Biochemist: A glutamate on a target helix sits against the antibody's CDR-H1, a charged residue held by uncharged partners. The target is a MIP18 family-like domain-containing protein from Lactobacillaceae, and the binder is an Fv.

Target sequence: MATDEQKEKILTALENVIDPELGIDIVNLGLVYDVDLDEDGLATVNMTLTTMGCPLTDYLSDQINTALKVLPEVDDVDIELVWYPQWTPEMMSRYARISLGIG

Starting design: VH: EVQLVESGGGLVQPGGSLKLSCAASGFTLRFYSMNWVRQAPGKGLEWVARIDNVYDLYDTYYADSVKDRFTISRDDSKNTAYLQMNNLKTEDTAVYYCARSTPLKMGGFDYWGQGTLVTVSS VL: QTVVTQEPSLTVSPGGTVTLTCGSSTGAVTDGHLANWVQQKPGQAPRGLIGSTSRRLSGTPARFSGSLLGGKAALTLSGVQPEDEAEYYCLLEYGGYAVFGGGTKLTVL

Structure prediction before any mutation:
Amino acid sequence: MATDEQKEKILTALENVIDPELGIDIVNLGLVYDVDLDEDGLATVNMTLTTMGCPLTDYLSDQINTALKVLPEVDDVDIELVWYPQWTPEMMSRYARISLGIG
Amino acid sequence: EVQLVESGGGLVQPGGSLKLSCAASGFTLRFYSMNWVRQAPGKGLEWVARIDNVYDLYDTYYADSVKDRFTISRDDSKNTAYLQMNNLKTEDTAVYYCARSTPLKMGGFDYWGQGTLVTVSS
Amino acid sequence: QTVVTQEPSLTVSPGGTVTLTCGSSTGAVTDGHLANWVQQKPGQAPRGLIGSTSRRLSGTPARFSGSLLGGKAALTLSGVQPEDEAEYYCLLEYGGYAVFGGGTKLTVL
């Protein structure tokens, strides 16, 4: 179980992972549902995509791995792609909504 | 260890003012939304106010019963949230709790303080 | 006035299963209402159990589960323990503001 400090570091690192189509990071897009870090240094990212059933691209997977492996506590990354609850634009942060012009 | 400690409660006459504080430790406040929830003696919980985190631009929201009399605020440099209560009424008598919400939309009110008692009586 | 409605009281035997419900005066409860479940034992501060309909918060026993059921938020306790005797509040969010239900007093006997 990750501490709050570890979760904060993981989330901050994931702000560097930019969705290439929208130009907004995956945290502000509301795509990250949960994060964890176990005692073996395995970071888990529980996340979704804006289109149900879409496969996780190699690009996005590589970006997530690169961003998290900068952290000294992280040895490996597991990306858990989930479809429930279904993502909606209301899951975006206010910052993301303003950045995309949908307020 | 995550802790929330409310302070600033006390006895005040109707029409008076109080400022409550919620001191946070064990986490960085700027990532979390903070809420005030009150409980009148022998009654249920009533949500009072929320101040959002940095991602949601520190937006504030209030229950209709306190709108225009109460102001929620935060000082992330002091890791503390506040509730300024003006024009207090006897129906504002309650234990006031602060509670945090996680930065992700999938979280909830995961940590609560022990509360501070506000008594509004003549 | 938005009203969130819960059963006033429920009784369950130890080891039994009980489901608490949480309805909204505005219509069906959806995932967008981000239902929270909060436990409060006599003389104690509230404790969060469930957020966002179904996510167990840190320290919540696995016997507690959250869901949507028949247009309401639901909290199901399976294998109820004597220490689960408490009042349970539901909180629903409405695009910025939130409303607690009146609470359900759960008696374990």

How do they meet?

Structural biologist: Every structure and outcome here is a computed prediction, untested by experiment. Numbering runs sequentially along each chain; antibody residues carry VH or VL, and the rest are the target's. Your glutamate is E8, met by VH T28, VH F31 and VH Y32. CDR-H2 reaches E15, R94 and Y95, while CDR-H3 covers L11, Y33 and M91.

Biochemist: What does VH L57F/R100I do?

Structural biologist: It scores far below the starting design. VH L57 originally rests against R94 and Y95, and VH R100 forms a salt bridge with D4. Isoleucine cannot pair charges, but the candidate has no reliable placement, so the cause is uncertain.

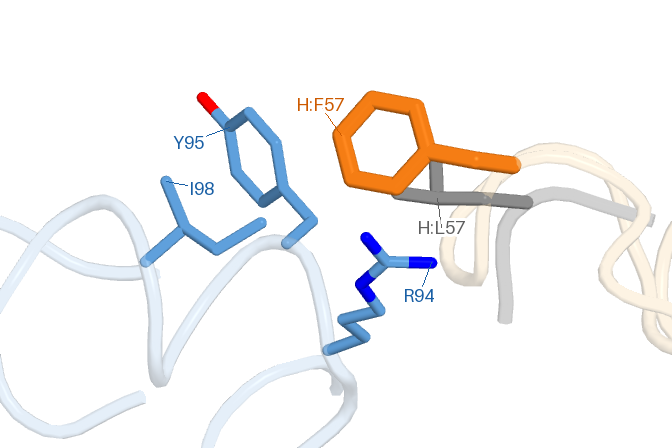
VH L57F beside R94, Y95 and I98, with the old side chain gray, the new one orange and target residues blue. Each close-up shows one of several predicted models, with close polar atoms joined by dashes; the text follows the consensus of the predictions, so the two can differ.

Biochemist: And VH Y55L/K105S/M106F with VL Y94A?

Structural biologist: That is predicted to bind much worse. VH L55 keeps the backbone hydrogen bond to Y95 but loses tyrosine's bond to E15. The mutated CDR-H3 residues let go of M91, Y33 and P85, while VL position 94 has no stable contact either way. Several losses may add up.

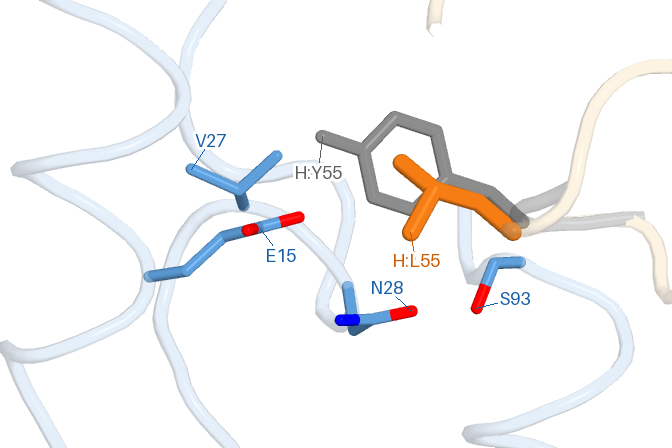
VH Y55L with E15, V27, N28 and S93.

Biochemist: How about VH D56Q/L57G/M106N with VL R55K?

Structural biologist: It is computed to be highly unfavorable. The original residues touch R94, Y95, Y33, P85 and N46. Glycine and asparagine give up hydrophobic surface, which may matter, but the new complex is too uncertain to interpret.

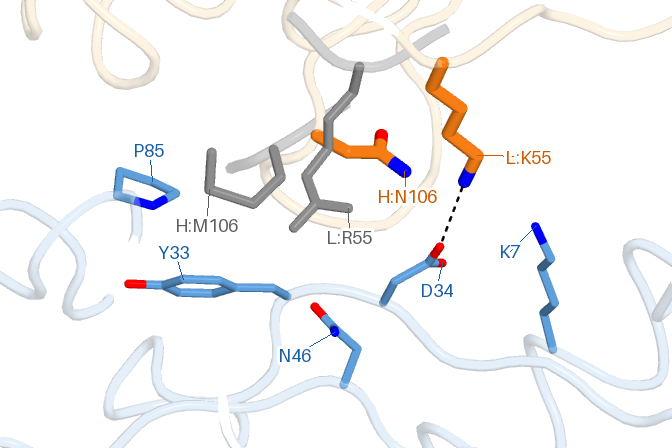
VL R55K and VH M106N near Y33, D34, N46 and P85.

Biochemist: What of VH F27K/T28N/Y55M with VL R55L?

Structural biologist: It is predicted to diminish binding. Hydrogen bonds disappear from VH T28 to E8, VH Y55 to E15 and VL R55 to N46; VH position 27 only grazes the target. VH R30 gains a salt bridge with E15, apparently not enough to compensate.

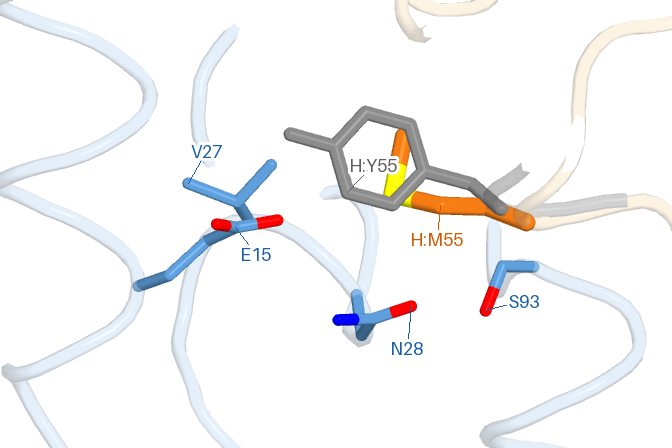
VH Y55M with E15, V27, N28 and S93.

Biochemist: VH F31Y/Y55F adds one hydroxyl and removes another. What happens?

Structural biologist: It scores far below the start. VH F55 still lies against E15 but has no hydroxyl to donate a hydrogen bond, and VH Y31 loses phenylalanine's packing with E8. Either could be responsible.

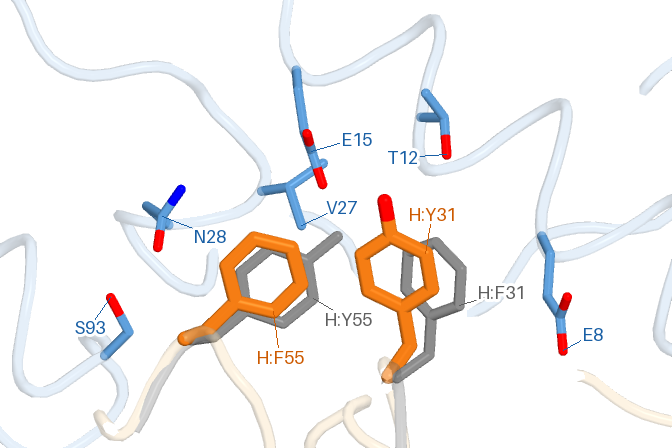
VH F31Y/Y55F near E8, T12, E15 and N28.

Biochemist: And VH F31L/M106L?

Structural biologist: This is predicted to bind better and becomes the current lead. VH L31 still meets E8, and VH L106 still meets Y33 and P85, while VL R55 loses its bond to N46. The leucines may fit more comfortably, but the contacts don't explain the gain.

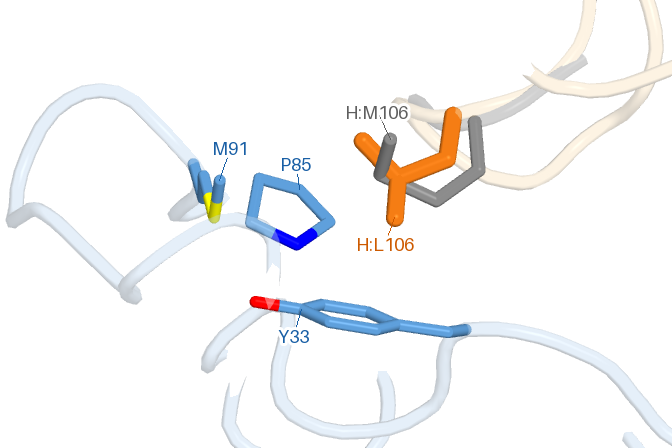
VH M106L with Y33, P85 and M91.

Biochemist: On that lead, what does VH T28A/L31I/Y55R/L57V do?

Structural biologist: It is predicted to diminish binding sharply. VH R55 forms a salt bridge with E15, and VH I31 stays on E8. However, VH positions 28 and 32 lose their hydrogen bonds to E8, and the shorter VH V57 misses Y95. Those losses plausibly outweigh the new charge pair.

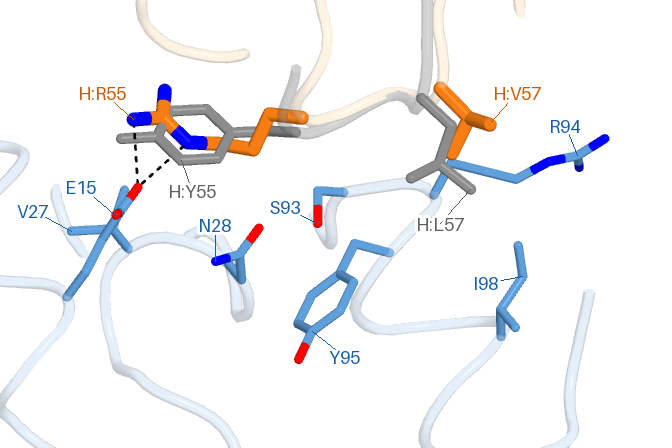
VH Y55R/L57V near E15, V27, R94 and Y95.

Biochemist: What about VH L57F/K105F?

Structural biologist: It scores far below the current lead. VH F57 adds contact with I98, while VH F105 leaves M91 for K7, L11 and V35. Meanwhile VH L31 and VH Y32 come off E8, suggesting that the rings are accommodated at CDR-H1's expense.

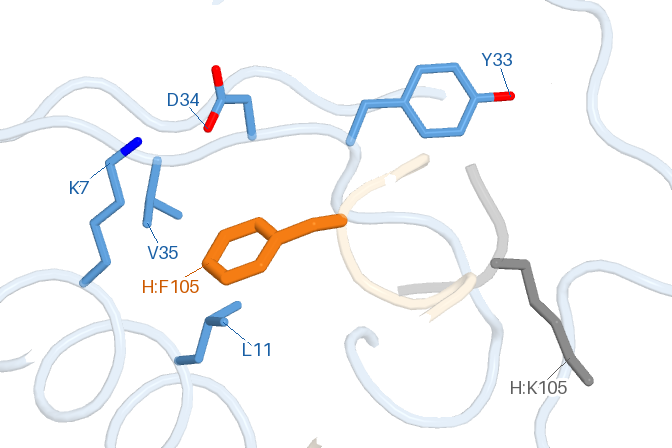
VH K105F with K7, L11 and V35, the old binder laid onto the new pose.

Biochemist: And VH S101K/K105R?

Structural biologist: The pair is computed to be favorable, and both mutations carry forward. VH R105 keeps lysine's packing against M91 and adds hydrogen bonds to the backbone of M91 and M92, a good use of its guanidinium group. VH position 101 has no lasting contact before or after, though an indirect contribution remains possible.

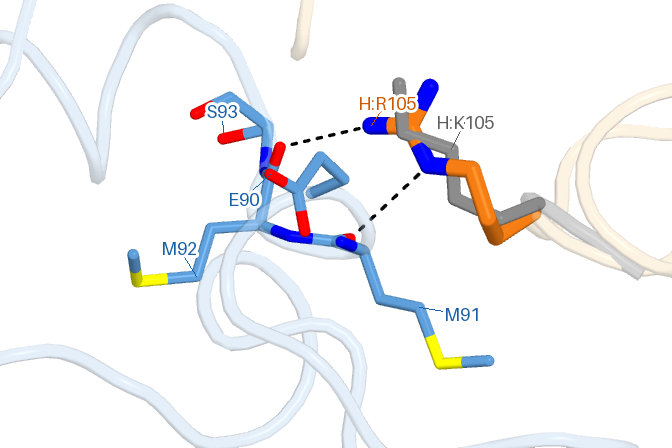
VH K105R with E90, M91, M92 and S93.

Biochemist: How does VH L31T/Y55M/D56F/L57F fare?

Structural biologist: It is predicted to bind much worse than the new lead. VH M55 loses the hydrogen bonds to E15, S93 and Y95, VH F56 loses the one to R94's backbone, and VH F57 retains only Y95. The antibody shifts, and although VH T31 still touches E8, neighboring hydrogen bonds to it break. Hydrophobic packing seems a poor substitute here.

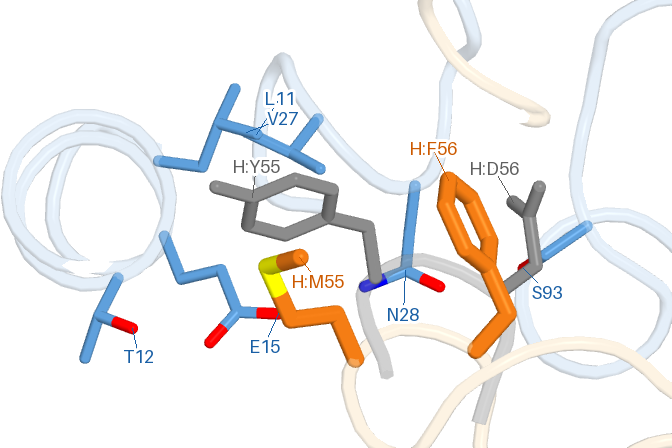
VH Y55M/D56F near L11, E15, V27 and N28, the old binder laid onto the new pose.

Biochemist: And VH Y32R/Y55L/L57I/R105S?

Structural biologist: That is computed to be strongly unfavorable. VH R32 trades E8 for a salt bridge with D4, VH L55 loses E15, and VH S105 is probably too short to reach M91. Only VH I57 preserves its predecessor's contacts.

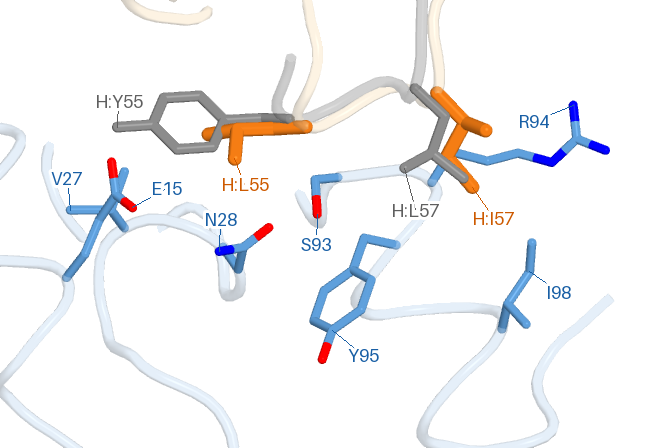
VH Y55L/L57I with E15, N28, R94 and Y95.

Biochemist: What does VH Y32E/P103S give?

Structural biologist: It scores below the current lead. VH E32 loses tyrosine's hold on E8, possibly helped along by repulsion between the acids. VH S103 only brushes L11, where proline's nonpolar ring sits snugly.

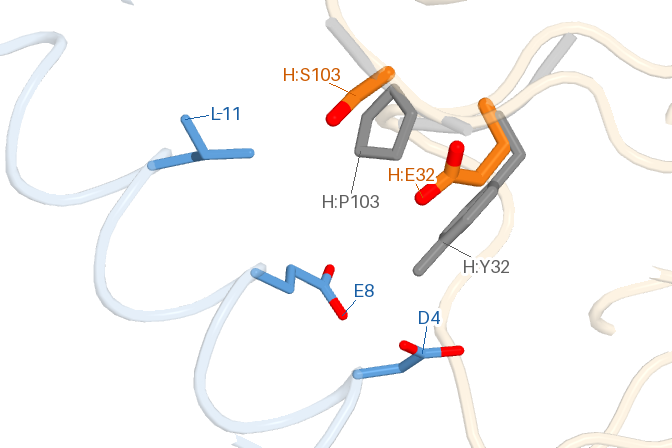
VH Y32E/P103S with D4, E8 and L11.

Biochemist: What about VH Y32E/Y55V/D59Y/R105S?

Structural biologist: It is predicted to bind far worse. The mutations remove side chains that bond to E8, E15 and the M91 backbone, along with VH D59's salt bridge to R94. No dependable arrangement emerges, so I can't say what replaces them.

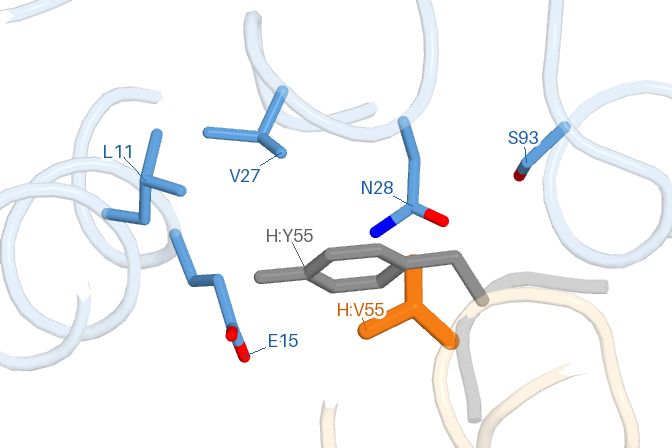
VH Y55V near E15, V27 and S93, the variant laid onto the earlier design's pose.

Biochemist: And VH L104Y/R105I with VL L34R/R55Y?

Structural biologist: This is predicted to boost binding, and all four enter the current lead. VH Y104 keeps L11 and trades V32, Y33 and D34 for K7 and V35. VH I105 gives up arginine's hydrogen bonds but nestles against G30, Y33 and M91. Both it and VH L106 now bond backbone to backbone with Y33, suggesting that the loop pairs with the target's strand. VL Y55 gains a hydrogen bond to D34, while VL R34 makes no stable contact. The credit can't be divided among them.

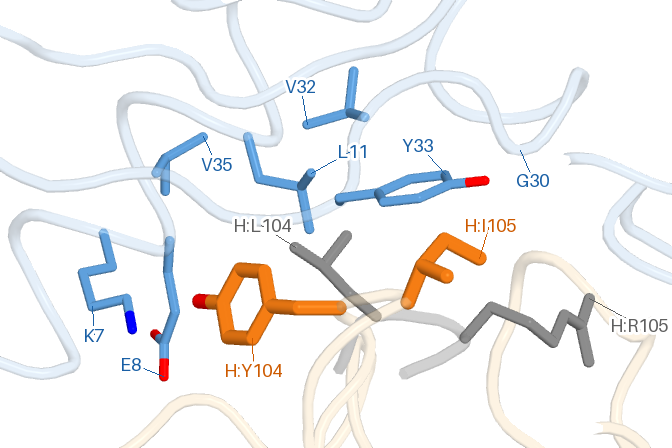
VH L104Y/R105I with K7, L11, G30, Y33 and V35.

Biochemist: How about VH T28N/Y55M/L106M with VL Y55N?

Structural biologist: It scores far below that lead. VH N28 keeps only its backbone bond to E8, VH M55 loses E15, and VL N55 loses D34. VH M106 reaches P85, but VH I105's backbone bond to Y33 goes. The scattered loss of hydrogen bonds is a likely cause.

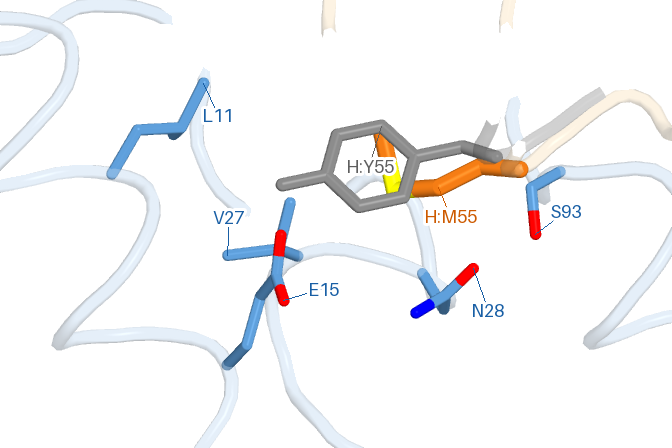
VH Y55M with L11, E15, V27 and N28.

Biochemist: And VH Y104L/I105L/L106F with VL R34L?

Structural biologist: It scores about level, so the current lead stays. VH L104 spreads across L11 and V32 through V35. VH L105 touches Y33 and P85 but loses its backbone bond, while VH F106 keeps its own to Y33. VL position 34 remains uninvolved. This patch appears to accept several hydrophobic shapes.

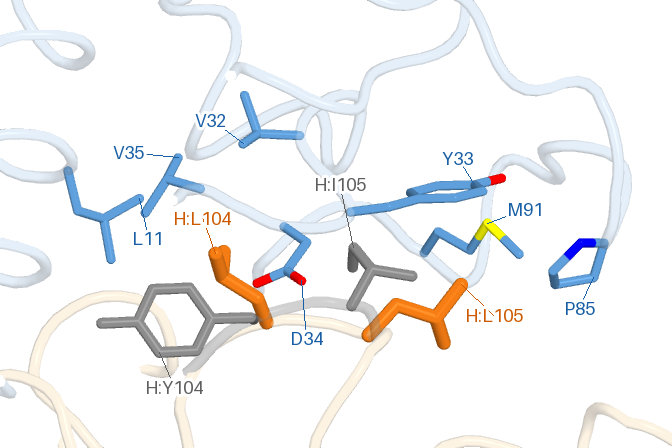
VH Y104L/I105L near L11, Y33, V35 and P85.

Biochemist: What does VH Y32K/Y104D do?

Structural biologist: It is predicted to diminish binding greatly. VH K32 loses E8 despite its complementary charge. VH D104 abandons K7, L11 and V35, and VH P103 also comes off L11. A carboxylate probably suits this largely nonpolar patch poorly.

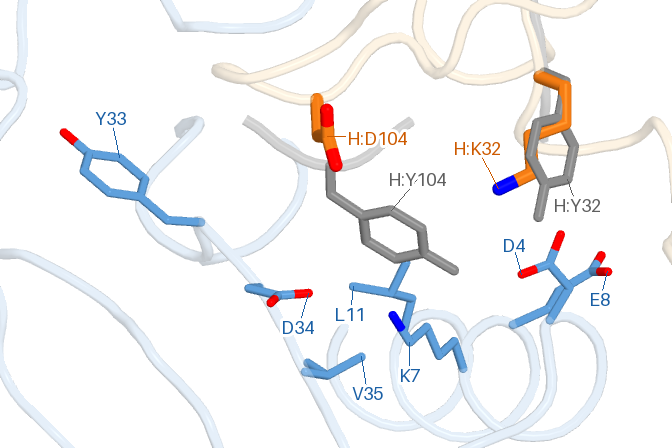
VH Y32K/Y104D with K7, E8, L11, Y33 and V35.

Biochemist: Which design comes out best overall?

Structural biologist: The one carrying VH F31L/S101K/L104Y/K105I/M106L and VL L34R/R55Y. It is predicted to bind far better than the start, with a confidently modelled interface.

Final design: VH: EVQLVESGGGLVQPGGSLKLSCAASGFTLRLYSMNWVRQAPGKGLEWVARIDNVYDLYDTYYADSVKDRFTISRDDSKNTAYLQMNNLKTEDTAVYYCARKTPYILGGFDYWGQGTLVTVSS VL: QTVVTQEPSLTVSPGGTVTLTCGSSTGAVTDGHRANWVQQKPGQAPRGLIGSTSYRLSGTPARFSGSLLGGKAALTLSGVQPEDEAEYYCLLEYGGYAVFGGGTKLTVL

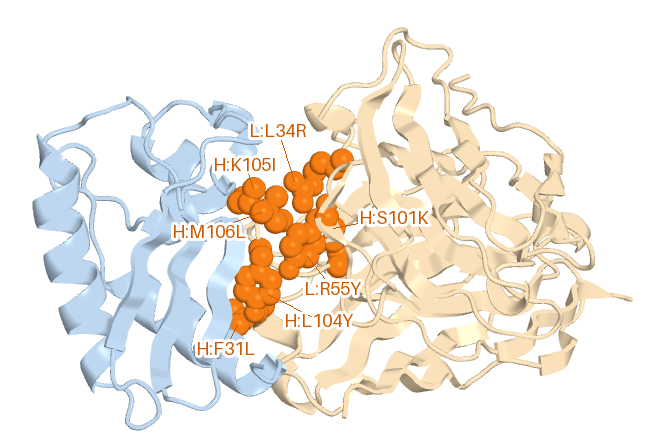
The whole final complex, with the target pale blue, the binder pale orange and side chains that differ from the start as orange spheres.

Biochemist: So what does this target want from a binder?

Structural biologist: The predictions favor hydroxyl donors for its acids: VH T28 and VH Y32 at E8, VH Y55 at E15, and VL Y55 at D34. The best design also pairs VH R100 with D4 and VH D59 with R94, bonds VH D56 to R94's backbone and VL D31 to Y84, and rests VH L31 against E8 and VH L57 against R94 and Y95. At VH positions 103 to 106, the predictions favor proline followed by sizeable hydrophobic residues covering L11, V35 and M91, with the backbone bonded to Y33.

They disfavor candidates with serine at VH 103 or 105, or aspartate at VH 104. Every candidate replacing VH T28, VH Y32, VH Y55 or VH L57 also scores lower, even when a new salt bridge forms. Those mutations always come with others, so keeping these residues is advice drawn from a recurring pattern.